# Side-chain replacements in a helical minibinder against calmodulin

This site on calmodulin from Myxobolidae posed a mixed chemical problem. Aromatic and aliphatic side chains lay close to acidic ones, so a binder had to cover nonpolar surface while accommodating carboxylates that are costly to remove from water. All structures and outcomes described here came from computational prediction, and none was measured in an experiment.

Target sequence: MSGELKEAFNHNDHNGNGRITFTELDSALRCLGKMHTATELKDLVKDMGKSETDLFNMDDFRSLCDNIRRDIFNSKNVVLDAFKTFDKNEDGFVSVAEIRHILTTMGEKLSDEEAKDFIKDADPEGNGRIQYAQFCNSLTESVH

Starting binder, a minibinder of 69 residues: MSYYERKLKRYERLYKLVEKRIKYFDKYFDDNPESDISKEDIEYYKILVFLENRYREKIKQYKEAIANE

In silico complex, binder last:
Amino acid sequence: MSGELKEAFNHNDHNGNGRITFTELDSALRCLGKMHTATELKDLVKDMGKSETDLFNMDDFRSLCDNIRRDIFNSKNVVLDAFKTFDKNEDGFVSVAEIRHILTTMGEKLSDEEAKDFIKDADPEGNGRIQYAQFCNSLTESVH
Amino acid sequence: MSYYERKLKRYERLYKLVEKRIKYFDKYFDDNPESDISKEDIEYYKILVFLENRYREKIKQYKEAIANE
Repeated sequence: MSGELKEAFNHNDHNGNGRITFTELDSALRCLGKMHTATELKDLVKDMGKSETDLFNMDDFRSLCDNIRRDIFNSKNVVLDAFKTFDKNEDGFVSVAEIRHILTTMGEKLSDEEAKDFIKDADPEGNGRIQYAQFCNSLTESVH
Repeated sequence: MSYYERKLKRYERLYKLVEKRIKYFDKYFDDNPESDISKEDIEYYKILVFLENRYREKIKQYKEAIANE
């Protein structure tokens, strides 16, 4: 991936000076298979304190690759399909144990308190499973 | 500590946990060709990104609730 980032950036660095335009940035991201709208890219660039008229170096490109990956993966349909991968009974539920596994797979175990916090958020009635379509829709629920 | 402050701390802990796992996967995906990355890792990553955004929103909401006390 880091070698691929460098190759995609350099391929689109038509002046060879380590700084690429917004159009070249868009092309470099597509070389890596990133999916974005023009508005999404404009917003991401603005969030880093730049604009469409600025030039972008390798560090900017790496940052955007990370952010675009996250933004694409945050769409509701993408997340629902991801949960379906773990819905073994095809019944609209995923076990709390499976989600806890995701949170602990690459590092230290969840503390008992962290596990309790997550379970209370995702399965407030204590059923041992998550109705993930409803859970995905709860992003905008008011706090209580 | 108030109710809203306890809730805020809970979501801040969860956010840090998920952020750490996402950073691990970001590096893993950067260091490995897509042919070596399993479908399950990609699907787990999608769920982690969702959780990060959910916990970020919860943190924002509880900070606003505290500010309005």

At the start, helix 2 of the binder laid Tyr44, Ile47, Phe50 and Leu51 against a hydrophobic surface that included target Phe83, Phe86, Ile102, Phe118 and Phe135. Helix 1 faced target Glu108, Asp117 and Asp121. Each trial was made from the running best, initially this starting design, and compared with it.

## Trial 1: L14Q

The predicted effect of L14Q, in helix 1, was neutral. Binder Leu14 had rested against target Asp117 and Phe118, whereas glutamine hydrogen-bonded to the side chain and backbone of Asp117 and touched Asp121. Binder Leu17 and Val18 took up contact with target Phe118, while binder Tyr11 lost its hydrogen bond to target Asp121. These gains and losses may have cancelled, and leucine was retained.

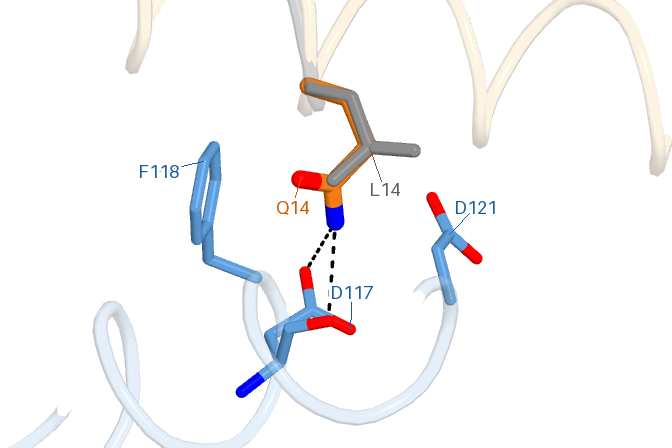
L14Q is shown with the old binder laid onto the new pose, the old side chain gray, the new one orange, and target Asp117, Phe118 and Asp121 blue. In every panel, a dashed line is a polar contact in that particular model; the discussion ignores those that don't recur across predictions.

## Trial 2: Y11H

Y11H, also in helix 1, made no appreciable difference to the prediction. The tyrosine had hydrogen-bonded to target Asp121, which the shorter histidine scarcely reached, and binder Gln61 lost its bond to the backbone of target Glu141. Neither bond therefore seemed essential. The running best was unchanged.

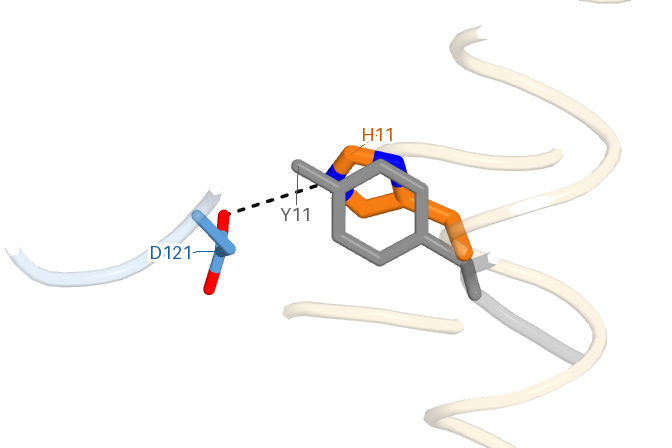
Y11H is shown beside target Asp121.

## Trial 3: E43R/Y62Q

The helix 2 pair E43R/Y62Q had a negative predicted effect and was discarded. Binder Arg43 kept the glutamate's contact with target Thr85 but not with Ala82, and binder Gln62 lost the tyrosine's contact with target Val143. Binder Leu51 also parted from target Phe118. Reduced nonpolar contact was a plausible cause, although neither replacement was tested alone.

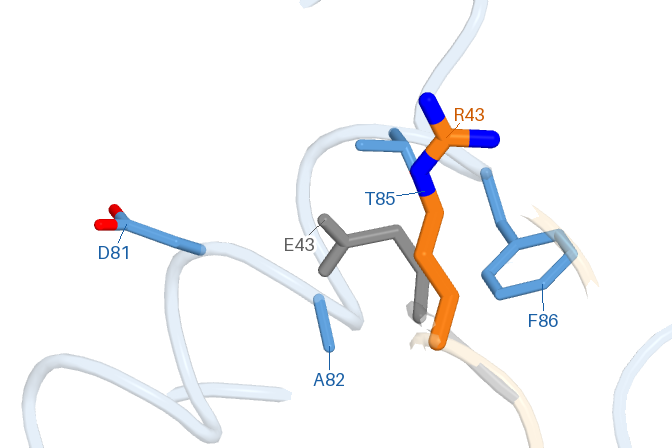
E43R is shown with target Asp81, Ala82, Thr85 and Phe86.

## Trial 4: K39L

For K39L, in helix 2, the predicted effect was negligible. The lysine had only grazed target Thr85, and leucine found no lasting partner. Added hydrophobicity presumably offered little where there was no target surface to cover, and the replacement was not kept.

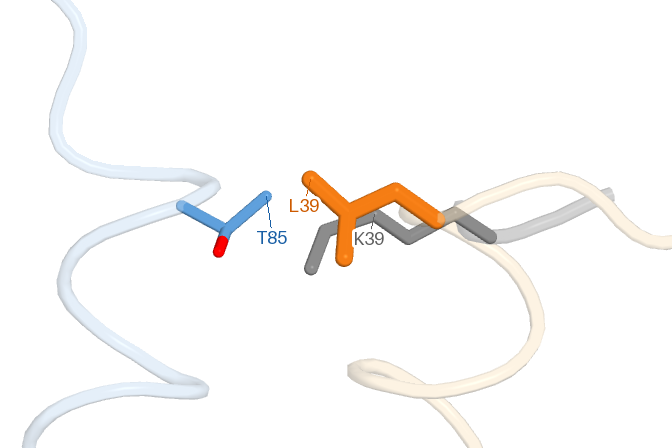
K39L is shown near target Thr85.

## Trial 5: N53E

N53E, in helix 2, had a positive predicted effect and was carried forward. The asparagine had brushed target Leu139, and glutamate made no stable contact in this model, so local interactions did not explain the gain.

Elsewhere, binder Arg21, Arg54 and Tyr55 gained contact with target Leu103, Thr140 and Leu139, respectively. Binder Arg54 gave up its salt bridge to target Asp121, and Arg21 its hydrogen bond to the backbone of target Glu108. The new charge may have acted indirectly, by favoring a different seating of the helices.

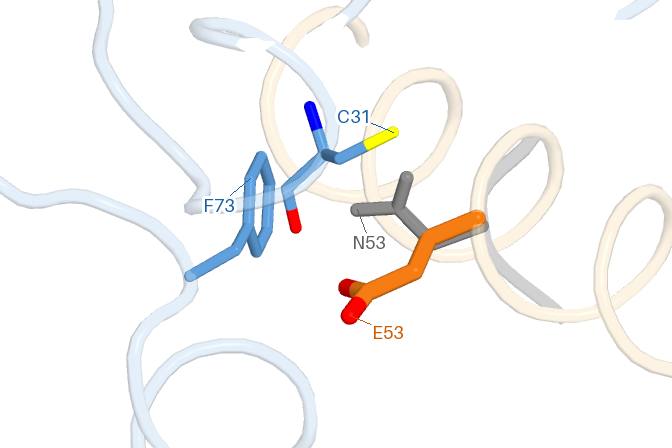
N53E is shown with target Cys31 and Phe73, the old binder laid onto the new pose.

## Trial 6: R21N

With R21N in helix 1, the predicted effect was positive, and the variant became the running best. The arginine had lain against target Leu103 and Thr105 and bonded to the backbone of Met106. Asparagine instead hydrogen-bonded to the backbone of target Glu108.

Binder Tyr24 now met target Gly107 and Glu108, and binder Phe25 also reached that glycine. The short amide probably let the helix approach this loop more closely, bringing the neighboring rings into contact.

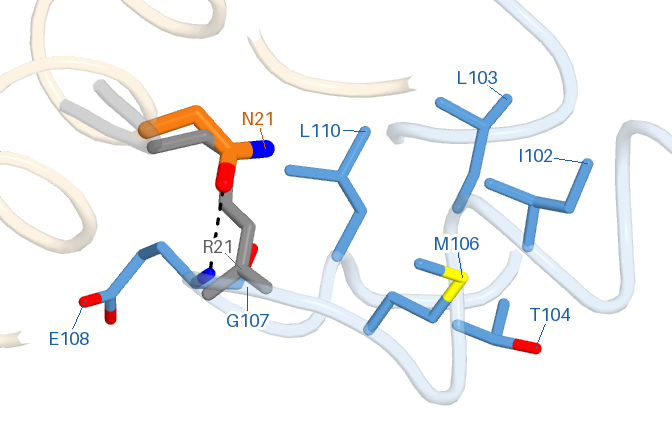
R21N is shown with target residues including Leu103, Met106, Gly107 and Glu108.

## Trial 7: Y44F

The predicted effect of Y44F, in helix 2, was negative, so tyrosine stayed. Both rings lay against target Ile102, Leu103 and Met106, and the contacts did not account for the loss. No hydrogen bond from the hydroxyl to the target had been identified. Its extra reach or polarity might have suited the boundary between this hydrophobic patch and water.

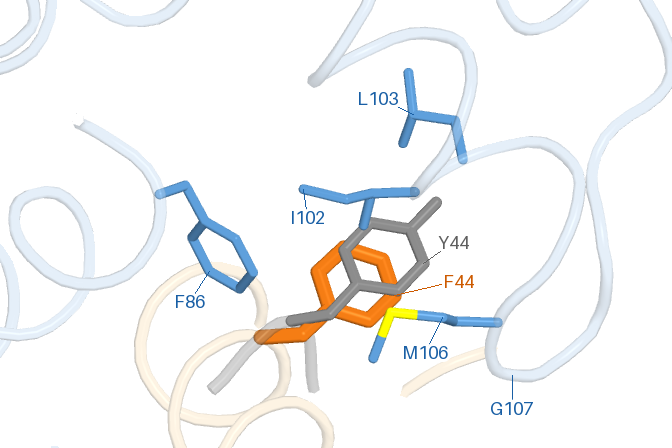
Y44F is shown among target Phe86, Ile102, Leu103, Met106 and Gly107.

## Trial 8: K46Y

K46Y, in helix 2, was neutral in its predicted effect and was not adopted. Tyrosine preserved the lysine's contacts with target Val78 and Ala82 and exchanged Ile72 for Met35. The pose shifted, restoring the salt bridge from binder Arg54 to target Asp121 but separating binder Ile47 from target Val79. Lysine's aliphatic stem apparently served this surface as well as a ring did.

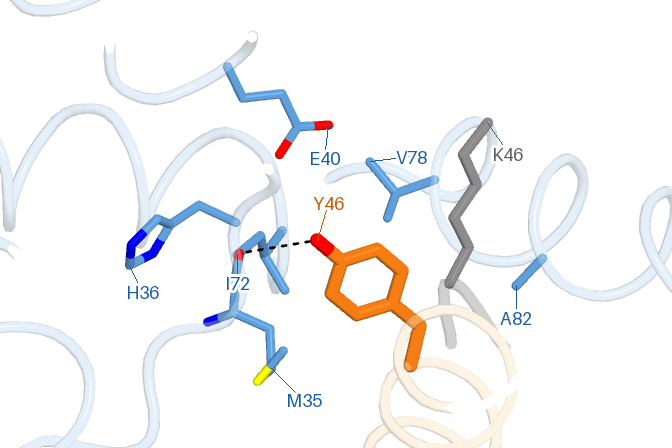
K46Y is shown with target residues including Met35, Ile72, Val78 and Ala82.

## Trial 9: E57N

E57N, further along helix 2, left the prediction essentially unchanged. Glutamate had made no persistent contact, and asparagine only skimmed target Leu139. Binder Phe50 traded target Thr140 for Phe135, among other rearrangements. The position appeared too peripheral for its charge to matter much, and glutamate remained.

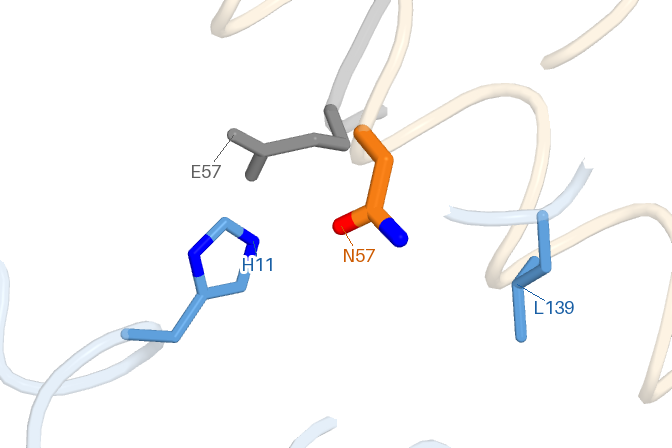
E57N is shown with target His11 and Leu139.

## Trial 10: E43Q/R54K

Together, the helix 2 replacements E43Q/R54K had a neutral predicted effect, and neither was kept. Binder Gln43 covered target Ala82, Thr85 and Phe86 just as glutamate had, suggesting that this contact did not need a negative charge. Binder Lys54 retained the arginine's positive charge and its contact with target Leu139, but no longer reached Thr140.

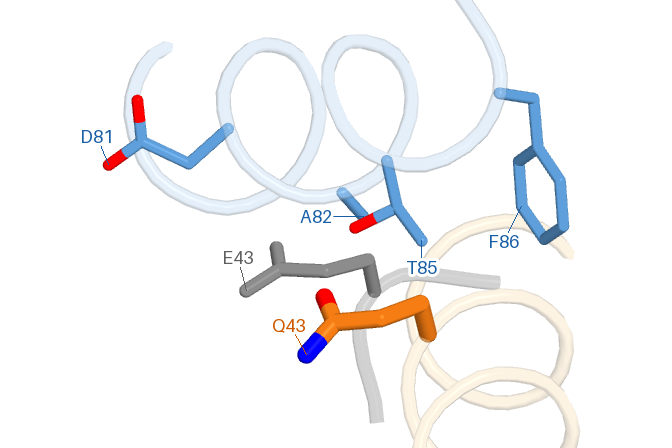
E43Q is shown beside target Asp81, Ala82, Thr85 and Phe86.

## Trial 11: F29I

No clear predicted effect followed from F29I in helix 1. The phenylalanine had made glancing contact with target Arg70, whereas isoleucine settled against Arg69. Binder Lys46 also regained target Phe73. Contact with a flexible, charged side chain probably buried little nonpolar surface, and the running best stood.

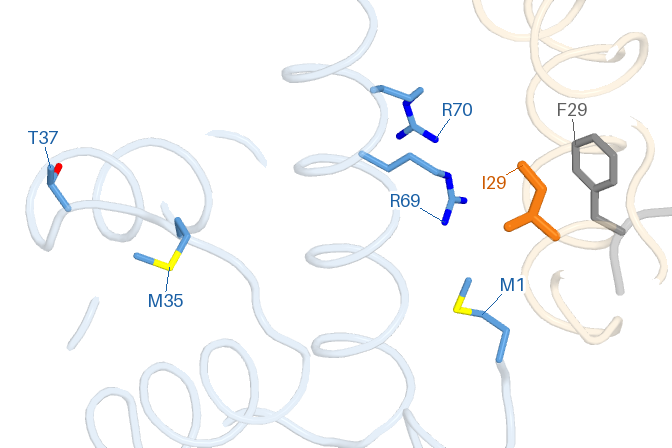
F29I is shown with target residues including Arg69 and Arg70.

## Trial 12: Y24W/E43A

Y24W/E43A, with one replacement in each helix, gave a positive predicted effect, and both were carried forward. The partners did not change: binder Trp24 lay on target Gly107 and Glu108, and binder Ala43 on target Ala82, Thr85 and Phe86.

The larger indole may have covered the loop more fully, since glycine leaves the backbone open to a flat ring. Alanine favors helices and may also have avoided the cost of placing a carboxylate against mostly nonpolar surface. The trial could not separate these contributions.

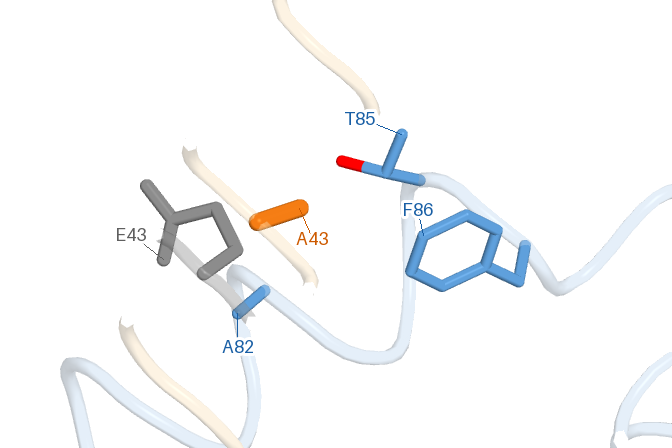
E43A is shown with target Ala82, Thr85 and Phe86.

## Trial 13: R10F

The predicted effect of R10F, in helix 1, was neutral. The arginine had touched target Asp117 while lying near the like charge of Lys120. Phenylalanine removed that pairing and contacted target Asp117, Lys120 and Asp121. Any relief of repulsion may have been offset by setting a nonpolar ring among charged groups. Arginine was retained.

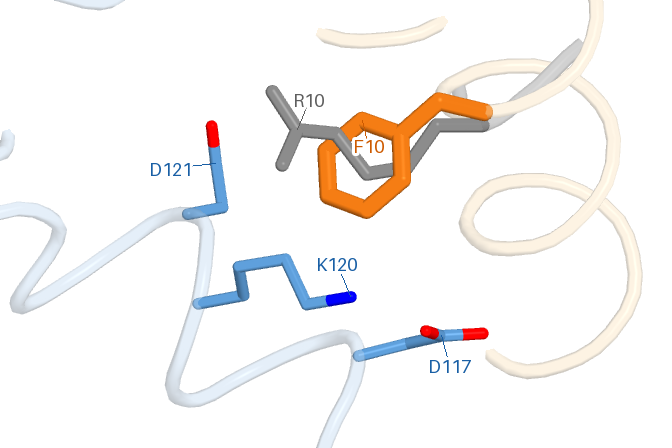
R10F is shown with target Asp117, Lys120 and Asp121.

## Trial 14: K20Q

K20Q, in helix 1, had a negligible predicted effect and was set aside. The lysine had leaned on target Glu108 without forming a salt bridge, and glutamine hardly touched it. Neither the positive charge nor the contact seemed to contribute much.

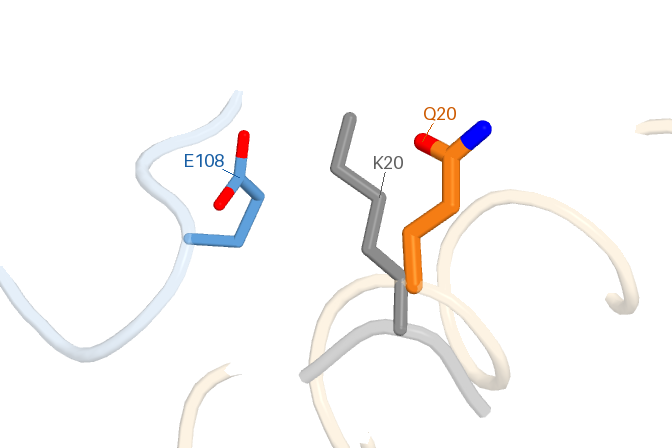
K20Q is shown next to target Glu108.

## Trial 15: F25Y

The prediction stayed level with F25Y in helix 1. Tyrosine kept the ring's contact with target Gly107 and added a hydrogen bond to its backbone. Such a bond replaces others made with water, which could explain the absence of a net gain. The running best kept phenylalanine.

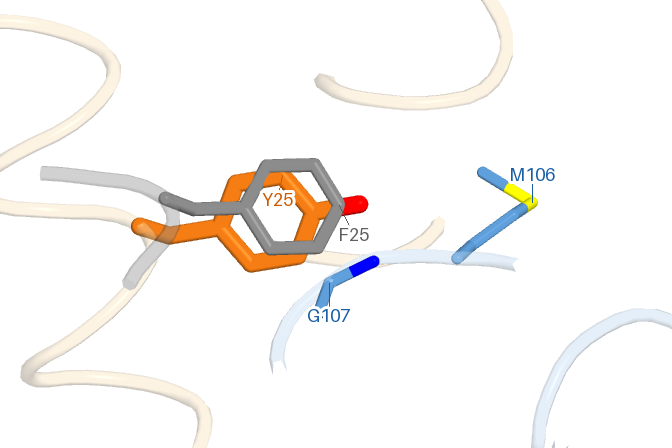
F25Y is shown with target Met106 and Gly107.

## Trial 16: K20E

The charge reversal K20E had a neutral predicted effect and was not retained. Like glutamine, glutamate reduced the lysine's contact with target Glu108 to a marginal one. Positive, uncharged and negative side chains had thus fared alike, suggesting that this binder position could turn toward solvent.

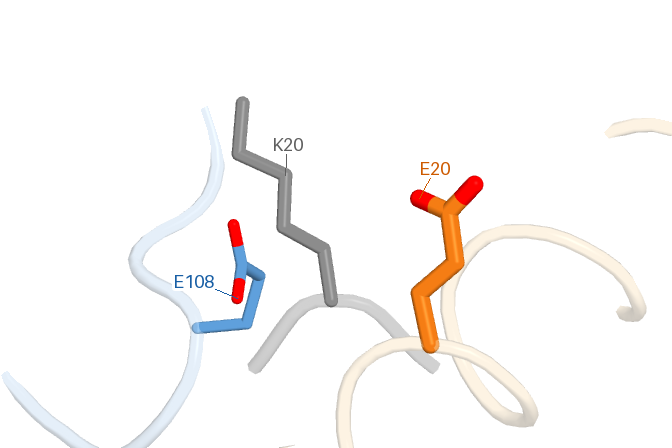
K20E is shown beside target Glu108.

## Trial 17: Y11K

For Y11K, in helix 1, the predicted effect was neutral. Lysine formed a salt bridge with target Asp121 in place of the tyrosine's hydrogen bond and packing. Taken with the earlier histidine variant, this suggested that the manner of engaging the aspartate mattered little. Tyrosine stayed.

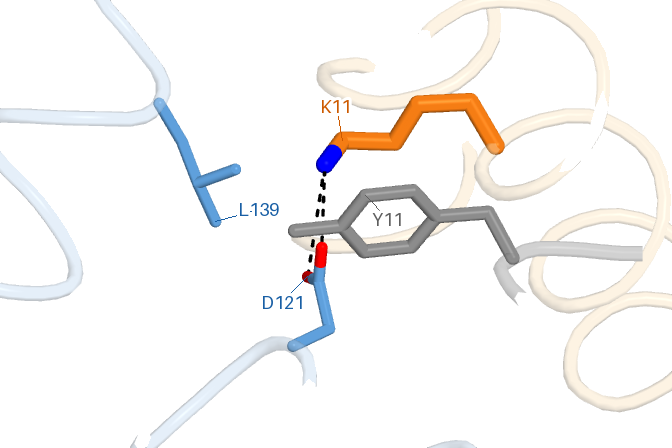
Y11K is shown with target Asp121 and Leu139.

## Trial 18: Y44M/R54M

The predicted effect of Y44M/R54M, both in helix 2, was strongly negative, and the pair was rejected. Binder Met44 kept target Ile102 and gained Phe86, but lost the tyrosine's contacts with Leu103 and Met106. Binder Met54 touched target Leu139 and Thr140 as arginine had, without the charge.

Poorer coverage by the narrow methionine at position 44 would fit the sensitivity seen with Y44F. The charge at position 54 could also have mattered, since the tolerated lysine had preserved it, so the loss could not be assigned to either replacement.

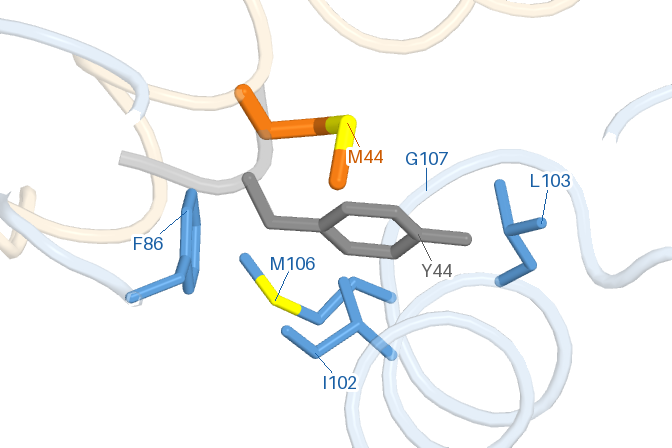
Y44M is shown among target Phe86, Ile102, Leu103, Met106 and Gly107.

## The overall best design: R21N/Y24W/E43A/N53E

The best design was the one from trial 12. Relative to the start, the combined predicted effect of its replacements was strongly positive, and its interface was modelled with confidence. In this model, binder Glu53 hydrogen-bonded to target Asn74, a contact not seen when the replacement first appeared.

Final sequence: MSYYERKLKRYERLYKLVEKNIKWFDKYFDDNPESDISKEDIAYYKILVFLEERYREKIKQYKEAIANE

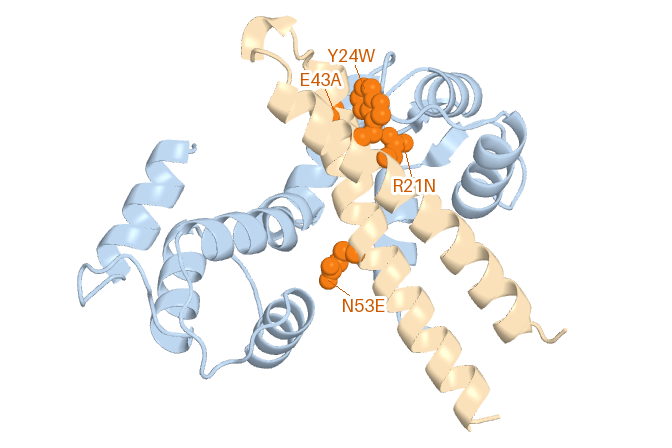
The whole final complex is shown with the target pale blue, the binder pale orange and the side chains that differ from the start as orange spheres.

## What this target wants from a binder

The predictions favored a nonpolar face on binder helix 2. Its Ile47, Phe50 and Leu51 covered target Val79, Phe83, Phe86, Phe118, Phe135 and Cys136, although these binder positions were never varied and their importance was inferred from contacts. Tyrosine was preferred at position 44, against target Ile102, Leu103 and Met106. Glutamate was favored over asparagine at position 53, possibly through an indirect effect.

At the target's Gly107–Glu108 loop, the predictions favored a short amide at binder position 21, bonded to the backbone and accompanied by aromatic rings at 24 and 25. Tryptophan at 24 and a small alanine at 43 were supported only as a pair. The replacements tried at binder positions 10, 11, 14, 20, 25, 29, 39, 46 and 57 made little difference, even when they added a hydrogen bond or salt bridge.

The predictions argued against removing the hydroxyl of binder Tyr44, and against combining arginine at 43 with the loss of the Tyr62 ring from target Val143. They argued most strongly against exchanging both Tyr44 and the positively charged Arg54 for methionine.